Target, a bacterial thioesterase: MDVMEQKLAVRWADLDPNGHVRHSIYYDYGAQVRINCLQQAGFGIDWMTRHGVGPVLFREEARFFHELHLGDELLIDMCLSGLSADHRKWSMRHHIRRGGKTCATLDLDGAWLDLKQRRIVPPPAGLLERFAAFPRSEDFRVI

Starting binder, an 80-residue minibinder: SNFSPAYSAEKELDDGTRVRITLYVNNDPDDDIKMILDINVYYPDGSKSITLYFKREGSSDDENKKRFKKALKDADDILR

Folding the sequences together gives this model.
């Protein structure tokens, strides 16, 4: 698995009245990167619909170091920071960077949900293998 | 979604770090998320963090109160 990064530009619609990116938008940037990475890996929305499985979040933590402004060009990465033994629960991290500087970080805890039964389940075998191959953080741990 | 604050507190830690904790309950029966625990931390250097915990199962007021009290107690460990 190569380094998973996505380029994103701050848009006018992302701003609050003070000209800063609204805090809620940072989470949306992370979500876009996660779904794009899954789509590129072959496990996008169509796949999730066919298999009746989808991700759910239990925790999102954002740390804010530098404000983002209109026209900023961002590079946003994704890595696993944790997996349970059967991969049903996972943790991910994003760095939101501008010009090599980390402006914010996102840390997330989530799980795979069986959409019909509404239970946390291990992902199907194909996803399990591909997900396990995603880049890992230096501090990755079994959770 | 129709979130209302059920519990809220602020505290200042020994190094000047400020913490605001709010537990929201969702009054919208059709929404998947039933409760959000929102923790805002403001550090002396001007940086901050926002942590959200989501619960998708209904919980009693007693369970929510216990969760809030635990978060408030755990706030003392943010500096560790």
């Amino acid at each position: 698995m190569d380094v998973m990064e996505q380029k994103l530009a701050v848009r006018w619609a992302d701003l609050d009245p003070n000209g800063h990116v609204r805090h809620s938008i940072y989470y949306d940037y992370g979500a876009q990167v996660r779904i794009n990475c899954l789509q590129q890996a072959g496990f996008g929305i169509d796949w999730m619909t066919r298999h009746g499985v989808g991700p759910v979040l239990f925790r999102e933590e954002a740390r804010f170091f530098h404000e983002l402004h209109l026209g900023d060009e961002l590079l946003i990465d994704m890595c696993l920071s944790g997996l349970s033994a059967d991969h049903r629960k996972w943790s991910m991290r994003h760095h939101i960077r501008r010009g090599g500087k980390t402006c914010a970080t996102l840390d997330l805890d989530g799980a795979w949900l069986d959409l019909k039964q509404r239970r946390i389940v291990p992902p199907p075998a194909g996803l399990l293998e591909r997900f396990a191959a995603f880049p890992r953080s230096e501090d990755f741990r079994v959770i | 979604s129709n979130f209302s604050p059920a519990y809220s507190a602020e505290k200042e830690l020994d190094d000047g770090t400020r913490v605001r904790i709010t537990l929201y309950v969702n009054n919208d029966p059709d929404d998947d998320i039933k409760m959000i625990l929102d923790i805002n931390v403001y550090y002396p250097d001007g940086s901050k963090s926002i942590t959200l915990y989501f619960k998708r199962e209904g919980s009693s007021d007693d369970e929510n109160k216990k969760r809030f009290k635990k978060a408030l107690k755990d706030a003392d460990d943010i500096l560790r």

The site was an exposed strand of the target, running from Val56 to Phe64. The binder's fourth strand lay alongside it, with binder Lys48, Ile50, Leu52 and Phe54 making backbone hydrogen bonds to target Phe64, Ala62, Glu60 and Phe58, respectively. Near one end of this pairing, the binder also touched the target's helical residues His23 and Tyr27. At the other, binder Arg56 met target Val56 and Leu57, while a loop residue, binder Asp32, formed a salt bridge with target Arg118.

All structures and binding outcomes here came from a predictive model, not from measurement. Each trial was made on the best design so far, called the baseline, and compared with it.

## Trial 1: Positions 52 and 56

L52F and R56K were predicted to impair binding severely. Binder Leu52 had rested against target Tyr27, and binder Arg56 had hydrogen-bonded to the backbone of target Leu57. The variant had no reliable pose, so its contacts could not be read. A rigid ring may have crowded Tyr27, or lysine may have lacked arginine's reach.

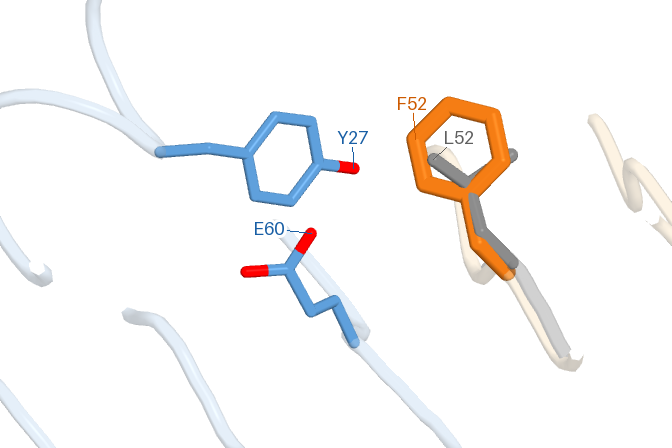
L52F overlaid on the earlier pose near target Tyr27 and Glu60, with the old side chain gray, the new one orange and target residues blue. Each close-up shows one of several predicted models, with close polar atoms joined by dashes; only those that persist from model to model count as bonds in the text.

## Trial 2: Positions 48 and 56

With K48Q and R56E, computed binding went down sharply. Binder Gln48 kept the backbone bond to target Phe64 but lost lysine's packing there and its contacts with target His23. Binder Glu56 traded target Val56 and Leu57 for a salt bridge to target Arg118, and binder Phe54 lost some packing. The new ion pair apparently could not offset looser contact at both ends of the strand.

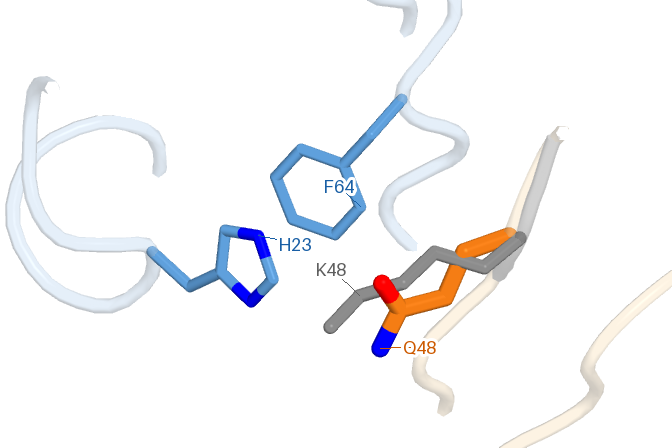
K48Q beside target His23 and Phe64.

## Trial 3: Positions 52 and 54

The predicted effect of L52M and F54D was negative. Binder Met52 preserved leucine's contacts, including target Tyr27. Binder Phe54 had covered target Leu57 through Glu60, whereas aspartate touched only Phe58. Replacing a broad ring with a short, charged group was the likelier cause.

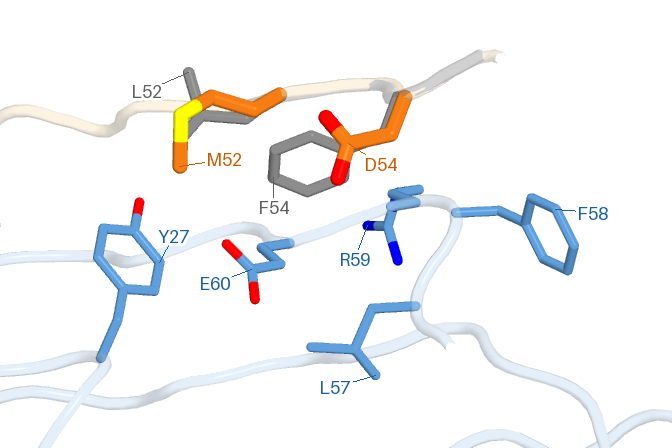
F54D and L52M with target Tyr27 and Leu57 through Glu60.

## Trial 4: Positions 47 and 56

S47L together with R56Y was expected to hurt considerably. Binder Ser47 had only grazed target Phe64 and Phe65, while binder Arg56 had held the strand's opposite end. No dependable pose emerged, leaving it unclear which larger side chain was responsible.

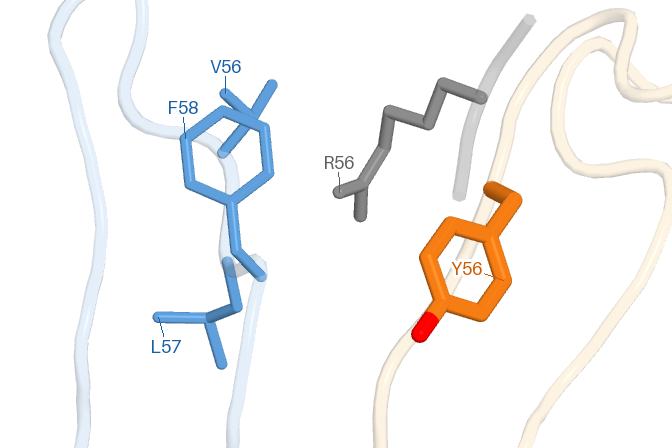
R56Y superimposed on the earlier pose near target Val56, Leu57 and Phe58.

## Trial 5: Positions 49 and 54

S49E and F54L were predicted to diminish binding greatly. Binder Ser49 had lain against target Arg63, and binder Phe54 across target Leu57 through Glu60. The model could not place the variant with confidence. Leucine offers less flat surface than phenylalanine, and glutamate added charge near target Glu61, so either could have contributed.

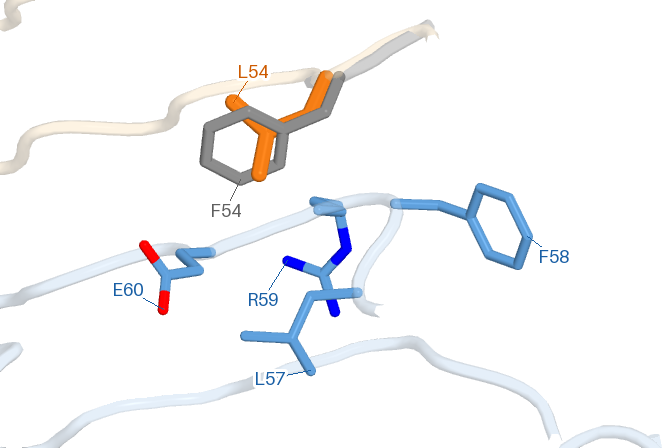
F54L with target Leu57, Phe58, Arg59 and Glu60.

## Trial 6: Positions 50 and 54

Computed binding went down with I50L and F54W. Binder Trp54 retained phenylalanine's contacts, and binder Ser47 gained one with target Phe65. Binder Leu50, however, packed against target Tyr27 instead of His23 and Phe64. Isoleucine branches closer to the backbone and favors strands, so its shape may have mattered, although tryptophan's bulk could not be excluded.

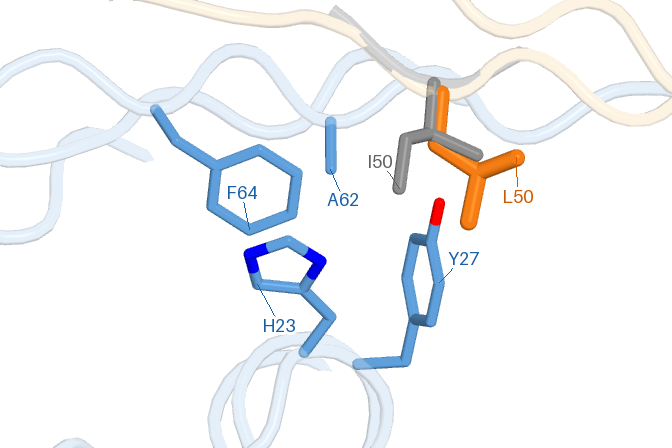
I50L among target His23, Tyr27, Ala62 and Phe64.

## Trial 7: Positions 60 and 63

S60D and E63D were predicted to improve binding. Binder residue 60 sat in a loop and residue 63 in the first helix, and neither touched the target consistently before or after. Binder Phe54 even lost its packing against target Leu57, so the contacts did not explain the gain. Aspartates often stabilize the start of a helix, which offered one possible reason. Both edits entered the baseline.

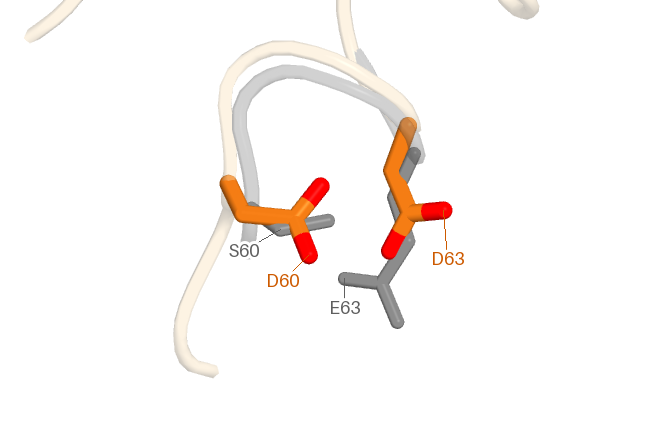
S60D and E63D, with no target residue near enough to be drawn.

## Trial 8: Positions 48 and 49

For K48W and S49Y, the predicted effect was strongly negative. Binder Trp48 still packed against target His23 and Phe64. Binder Tyr49 touched target Glu61 as well as Arg63, and binder Thr51 gained a hydrogen bond to that glutamate. These contacts did not account for the decline, though two large neighboring rings might have strained the strand.

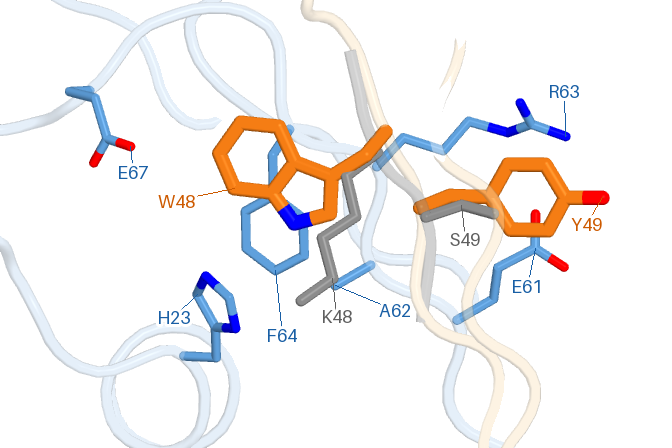
K48W and S49Y near target His23, Glu61, Arg63 and Phe64.

## Trial 9: Positions 47 and 51

S47W and T51Y were expected to hurt badly. The pose shifted: binder Trp47 took over target His23 and Phe64 from binder Lys48. Binder Tyr51 left threonine's place over target Arg59 and Glu61, instead packing against target Tyr27 and pairing with Glu60. The strand appeared to have slipped by one residue, perhaps because the new rings competed for their neighbors' sites.

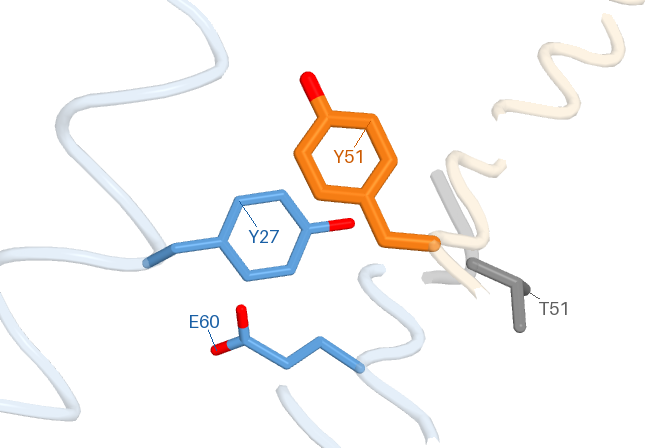
T51Y near target Tyr27 and Glu60, with the old binder laid onto the new pose.

## Trial 10: Positions 54 and 56

F54V and R56K sent computed binding far down. Binder Val54 kept the backbone bond to target Phe58 but none of the ring's packing. Binder Lys56 only brushed target Val56 and no longer bonded to Leu57, and the salt bridge from binder Asp32 to target Arg118 disappeared. Smaller side chains seemed unable to hold this end of the interface together.

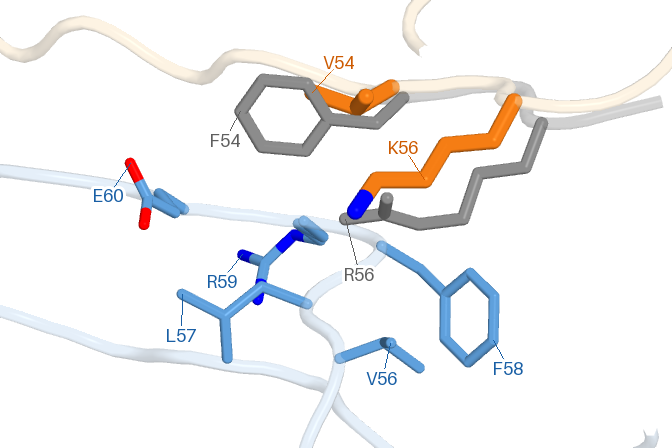
F54V and R56K along target Val56 through Glu60.

## Trial 11: Positions 47 and 49

The pair S47D and S49E was predicted to impair binding heavily. Both serines had occupied the near end of the binder strand, beside target Arg63 through Phe65. Although an acid might seem a natural partner for that arginine, no trustworthy pose resulted. Two closely spaced negative charges may have disfavored the pairing.

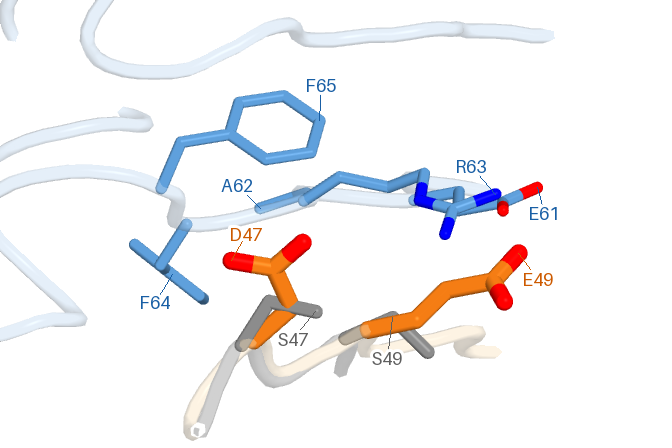
S49E and S47D overlaid on the earlier pose beside target Glu61 through Phe65.

## Trial 12: Positions 51 and 56

T51N and R56Q were expected to hurt. Binder Asn51 touched target Arg59 and Glu61, as threonine had. Binder Gln56 lost arginine's hydrogen bond to target Leu57 and made only glancing contacts. That loss, or asparagine's weaker preference for strands, could have explained the result.

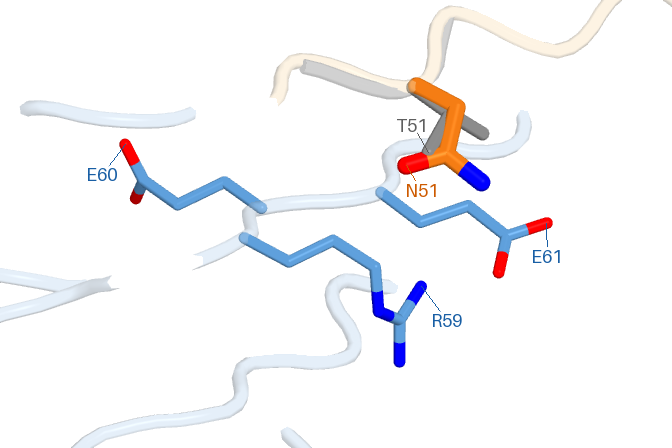
T51N beside target Arg59, Glu60 and Glu61.

## Trial 13: Positions 54 and 56

F54Y and R56Y were predicted to boost binding. Binder Tyr54 gave up packing against target Arg59 but reached Leu57 and added a hydrogen bond to Glu60. Binder Tyr56 kept arginine's bond to the target Leu57 backbone while extending its packing from Val56 to Leu57 and Phe58. Tyrosine's combination of ring and hydroxyl plausibly suited this partly nonpolar surface.

Both edits were carried forward, with their separate contributions unknown. The result also suggested that R56Y's predicted loss in trial 4 had depended on S47L or on the earlier baseline.

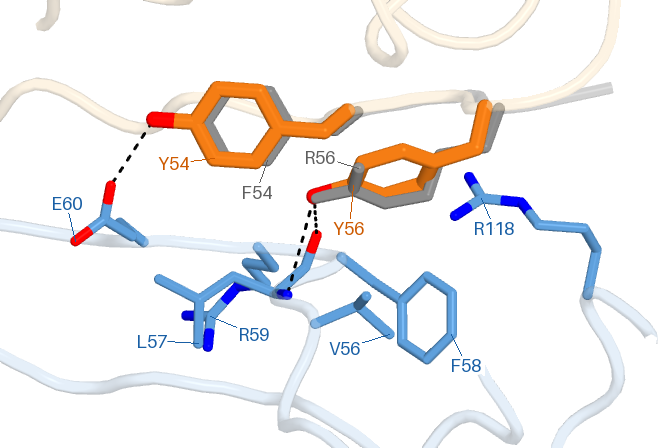
F54Y and R56Y with target Val56 through Glu60 and Arg118.

## Trial 14: Positions 49 and 56

After S49E and Y56I, computed binding went down steeply. Binder Glu49 formed a salt bridge with target Arg63 but also approached the like charge of target Glu61, and binder Tyr43 lost its packing against the arginine. Binder Ile56 touched only target Val56 and lost the hydrogen bond. Repulsion and reduced coverage probably outweighed the new ion pair.

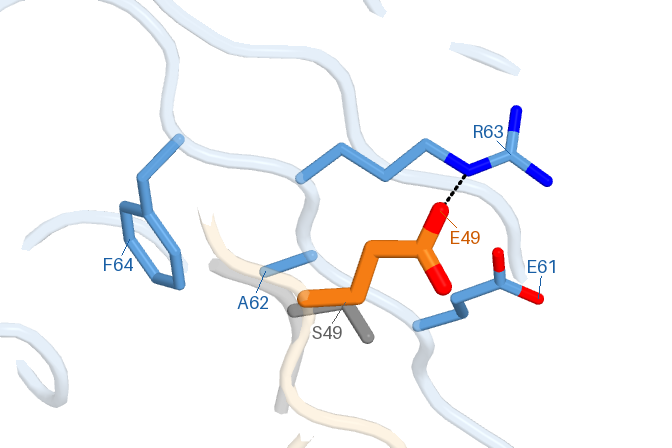
S49E beside target Glu61, Ala62, Arg63 and Phe64.

## Trial 15: Positions 32 and 51

D32E and T51R had a negative predicted effect. Binder Glu32 maintained the salt bridge to target Arg118. Binder Arg51 gained one with target Glu61 but came close to the positive target Arg59. Because charges alternate along this face of the target strand, a side chain attracted to one could readily be repelled by the next.

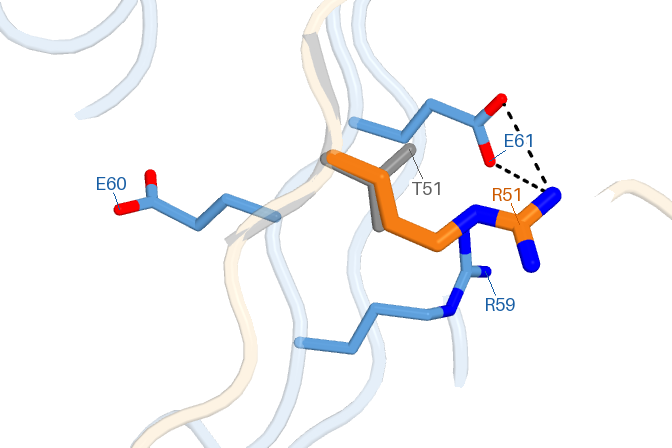
T51R with target Arg59, Glu60 and Glu61.

## Trial 16: Positions 54 and 56

Y54F and Y56D were predicted to diminish binding markedly. Binder Phe54 lost the hydrogen bond to target Glu60 and the packing against Leu57 and Phe58, while binder Asp56 made no lasting contact. The salt bridge between binder Asp32 and target Arg118 also broke. Since earlier baselines had accommodated phenylalanine, the short aspartate was the stronger suspect.

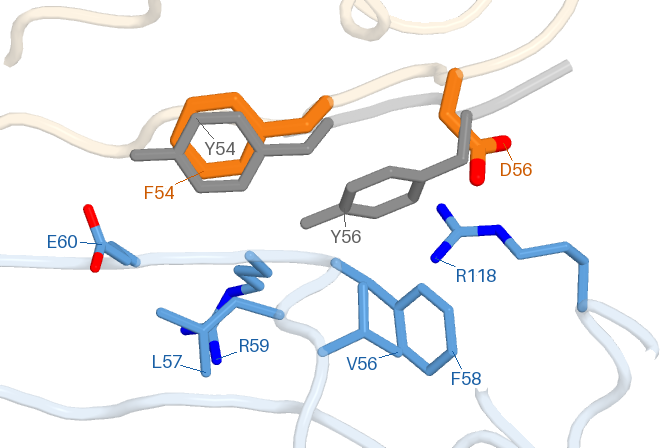
Y54F and Y56D near target Val56 through Glu60 and Arg118.

## Trial 17: Positions 35 and 53

M35T and Y53E left computed binding essentially unchanged. Binder position 35, on the third strand, stayed clear of the target. Binder Glu53 packed against target Arg59 as tyrosine had, without forming a salt bridge, suggesting that a ring was dispensable there. Neither edit was retained.

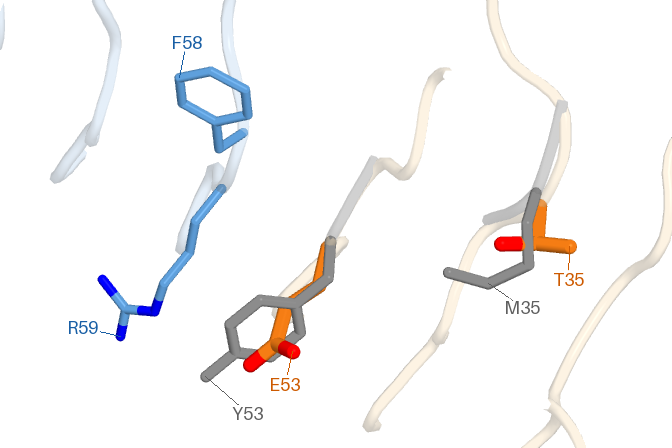
Y53E and M35T, shown with target Phe58 and Arg59.

## Trial 18: Positions 48 and 59

K48M and S59I were expected to help. Binder Met48 gave up lysine's hydrogen bond to target His23 but kept the packing against His23 and Phe64, now without a charge. In the binder loop, Ser59 had made no stable contact, whereas Ile59 settled against target Leu113 and Ile120.

Its neighbors engaged too. Binder Asp60 made a backbone hydrogen bond to target Arg118, binder Asp61 packed against target Ile120, and binder Asp63 formed a salt bridge with target Lys89. A hydrophobic anchor may have drawn the loop onto this second patch, although methionine's share could not be separated. Both edits joined the baseline.

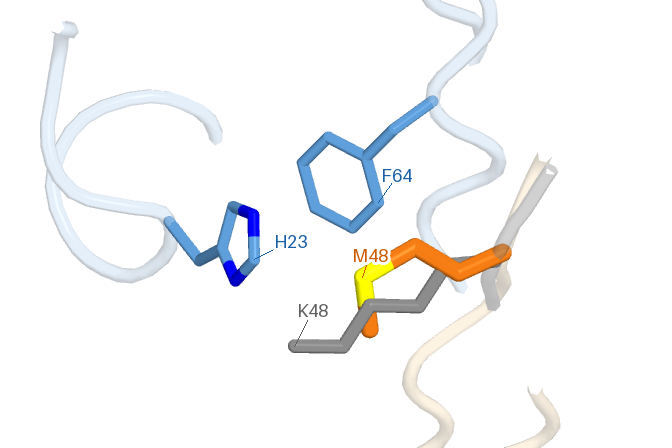
K48M against target His23 and Phe64.

## Trial 19: Positions 43 and 49

The predicted effect of Y43R and S49Q was severely negative. Binder Tyr43, on the third strand, had lightly touched target Arg63, and binder Ser49 had packed against it. The variant's pose was too uncertain to interpret. A second arginine may have repelled the target's, or glutamine may have been too long for serine's place.

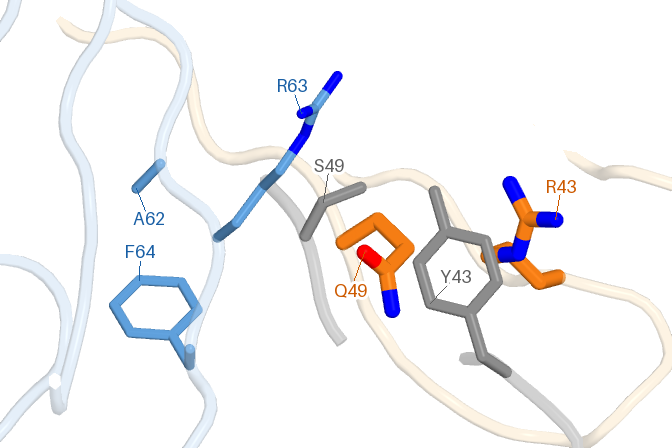
S49Q and Y43R near target Ala62, Arg63 and Phe64.

## The resulting design

The best design came from trial 18 and carried K48M, F54Y, R56Y, S59I, S60D and E63D. Its interface was modelled with confidence, and its predicted binding was far better than that of the starting binder.

Final binder: SNFSPAYSAEKELDDGTRVRITLYVNNDPDDDIKMILDINVYYPDGSMSITLYYKYEGIDDDDNKKRFKKALKDADDILR

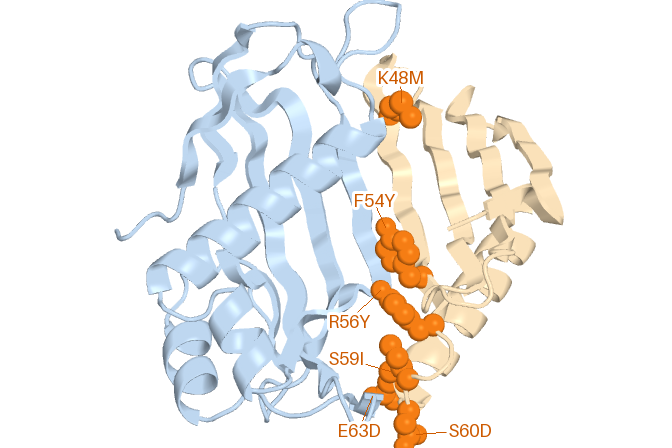
The final complex, with the target pale blue, the binder pale orange and side chains that differ from the start as orange spheres.

## What the target wanted

The predictions favored a binder strand paired in register with target Phe58 through Phe64. Binder Met48 and Ile50 supplied nonpolar packing against target His23 and Phe64, and binder Leu52 against target Tyr27. At binder positions 54 and 56, the preferred side chains were tyrosines, able both to cover target Leu57 and Phe58 and to form hydrogen bonds.

Beyond the strand, the predictions favored a hydrophobic residue at binder position 59, facing target Leu113 and Ile120, with acidic residues nearby. In the final model, binder Asp61 and Asp63 paired with target Lys89, binder Asp32 with target Arg118, and binder Arg67 with target Asp109.

Because edits came in pairs, the cautions applied most firmly to combinations. Designs fared poorly in the predictions when they shrank binder residues 54 or 56, or replaced the small, neutral Ser47, Ser49 or Thr51 with bulky or charged groups. Opposite the alternating charges of target Arg59, Glu61 and Arg63, the predictions favored keeping serine and threonine at binder positions 49 and 51 over adding a salt bridge beside a like charge.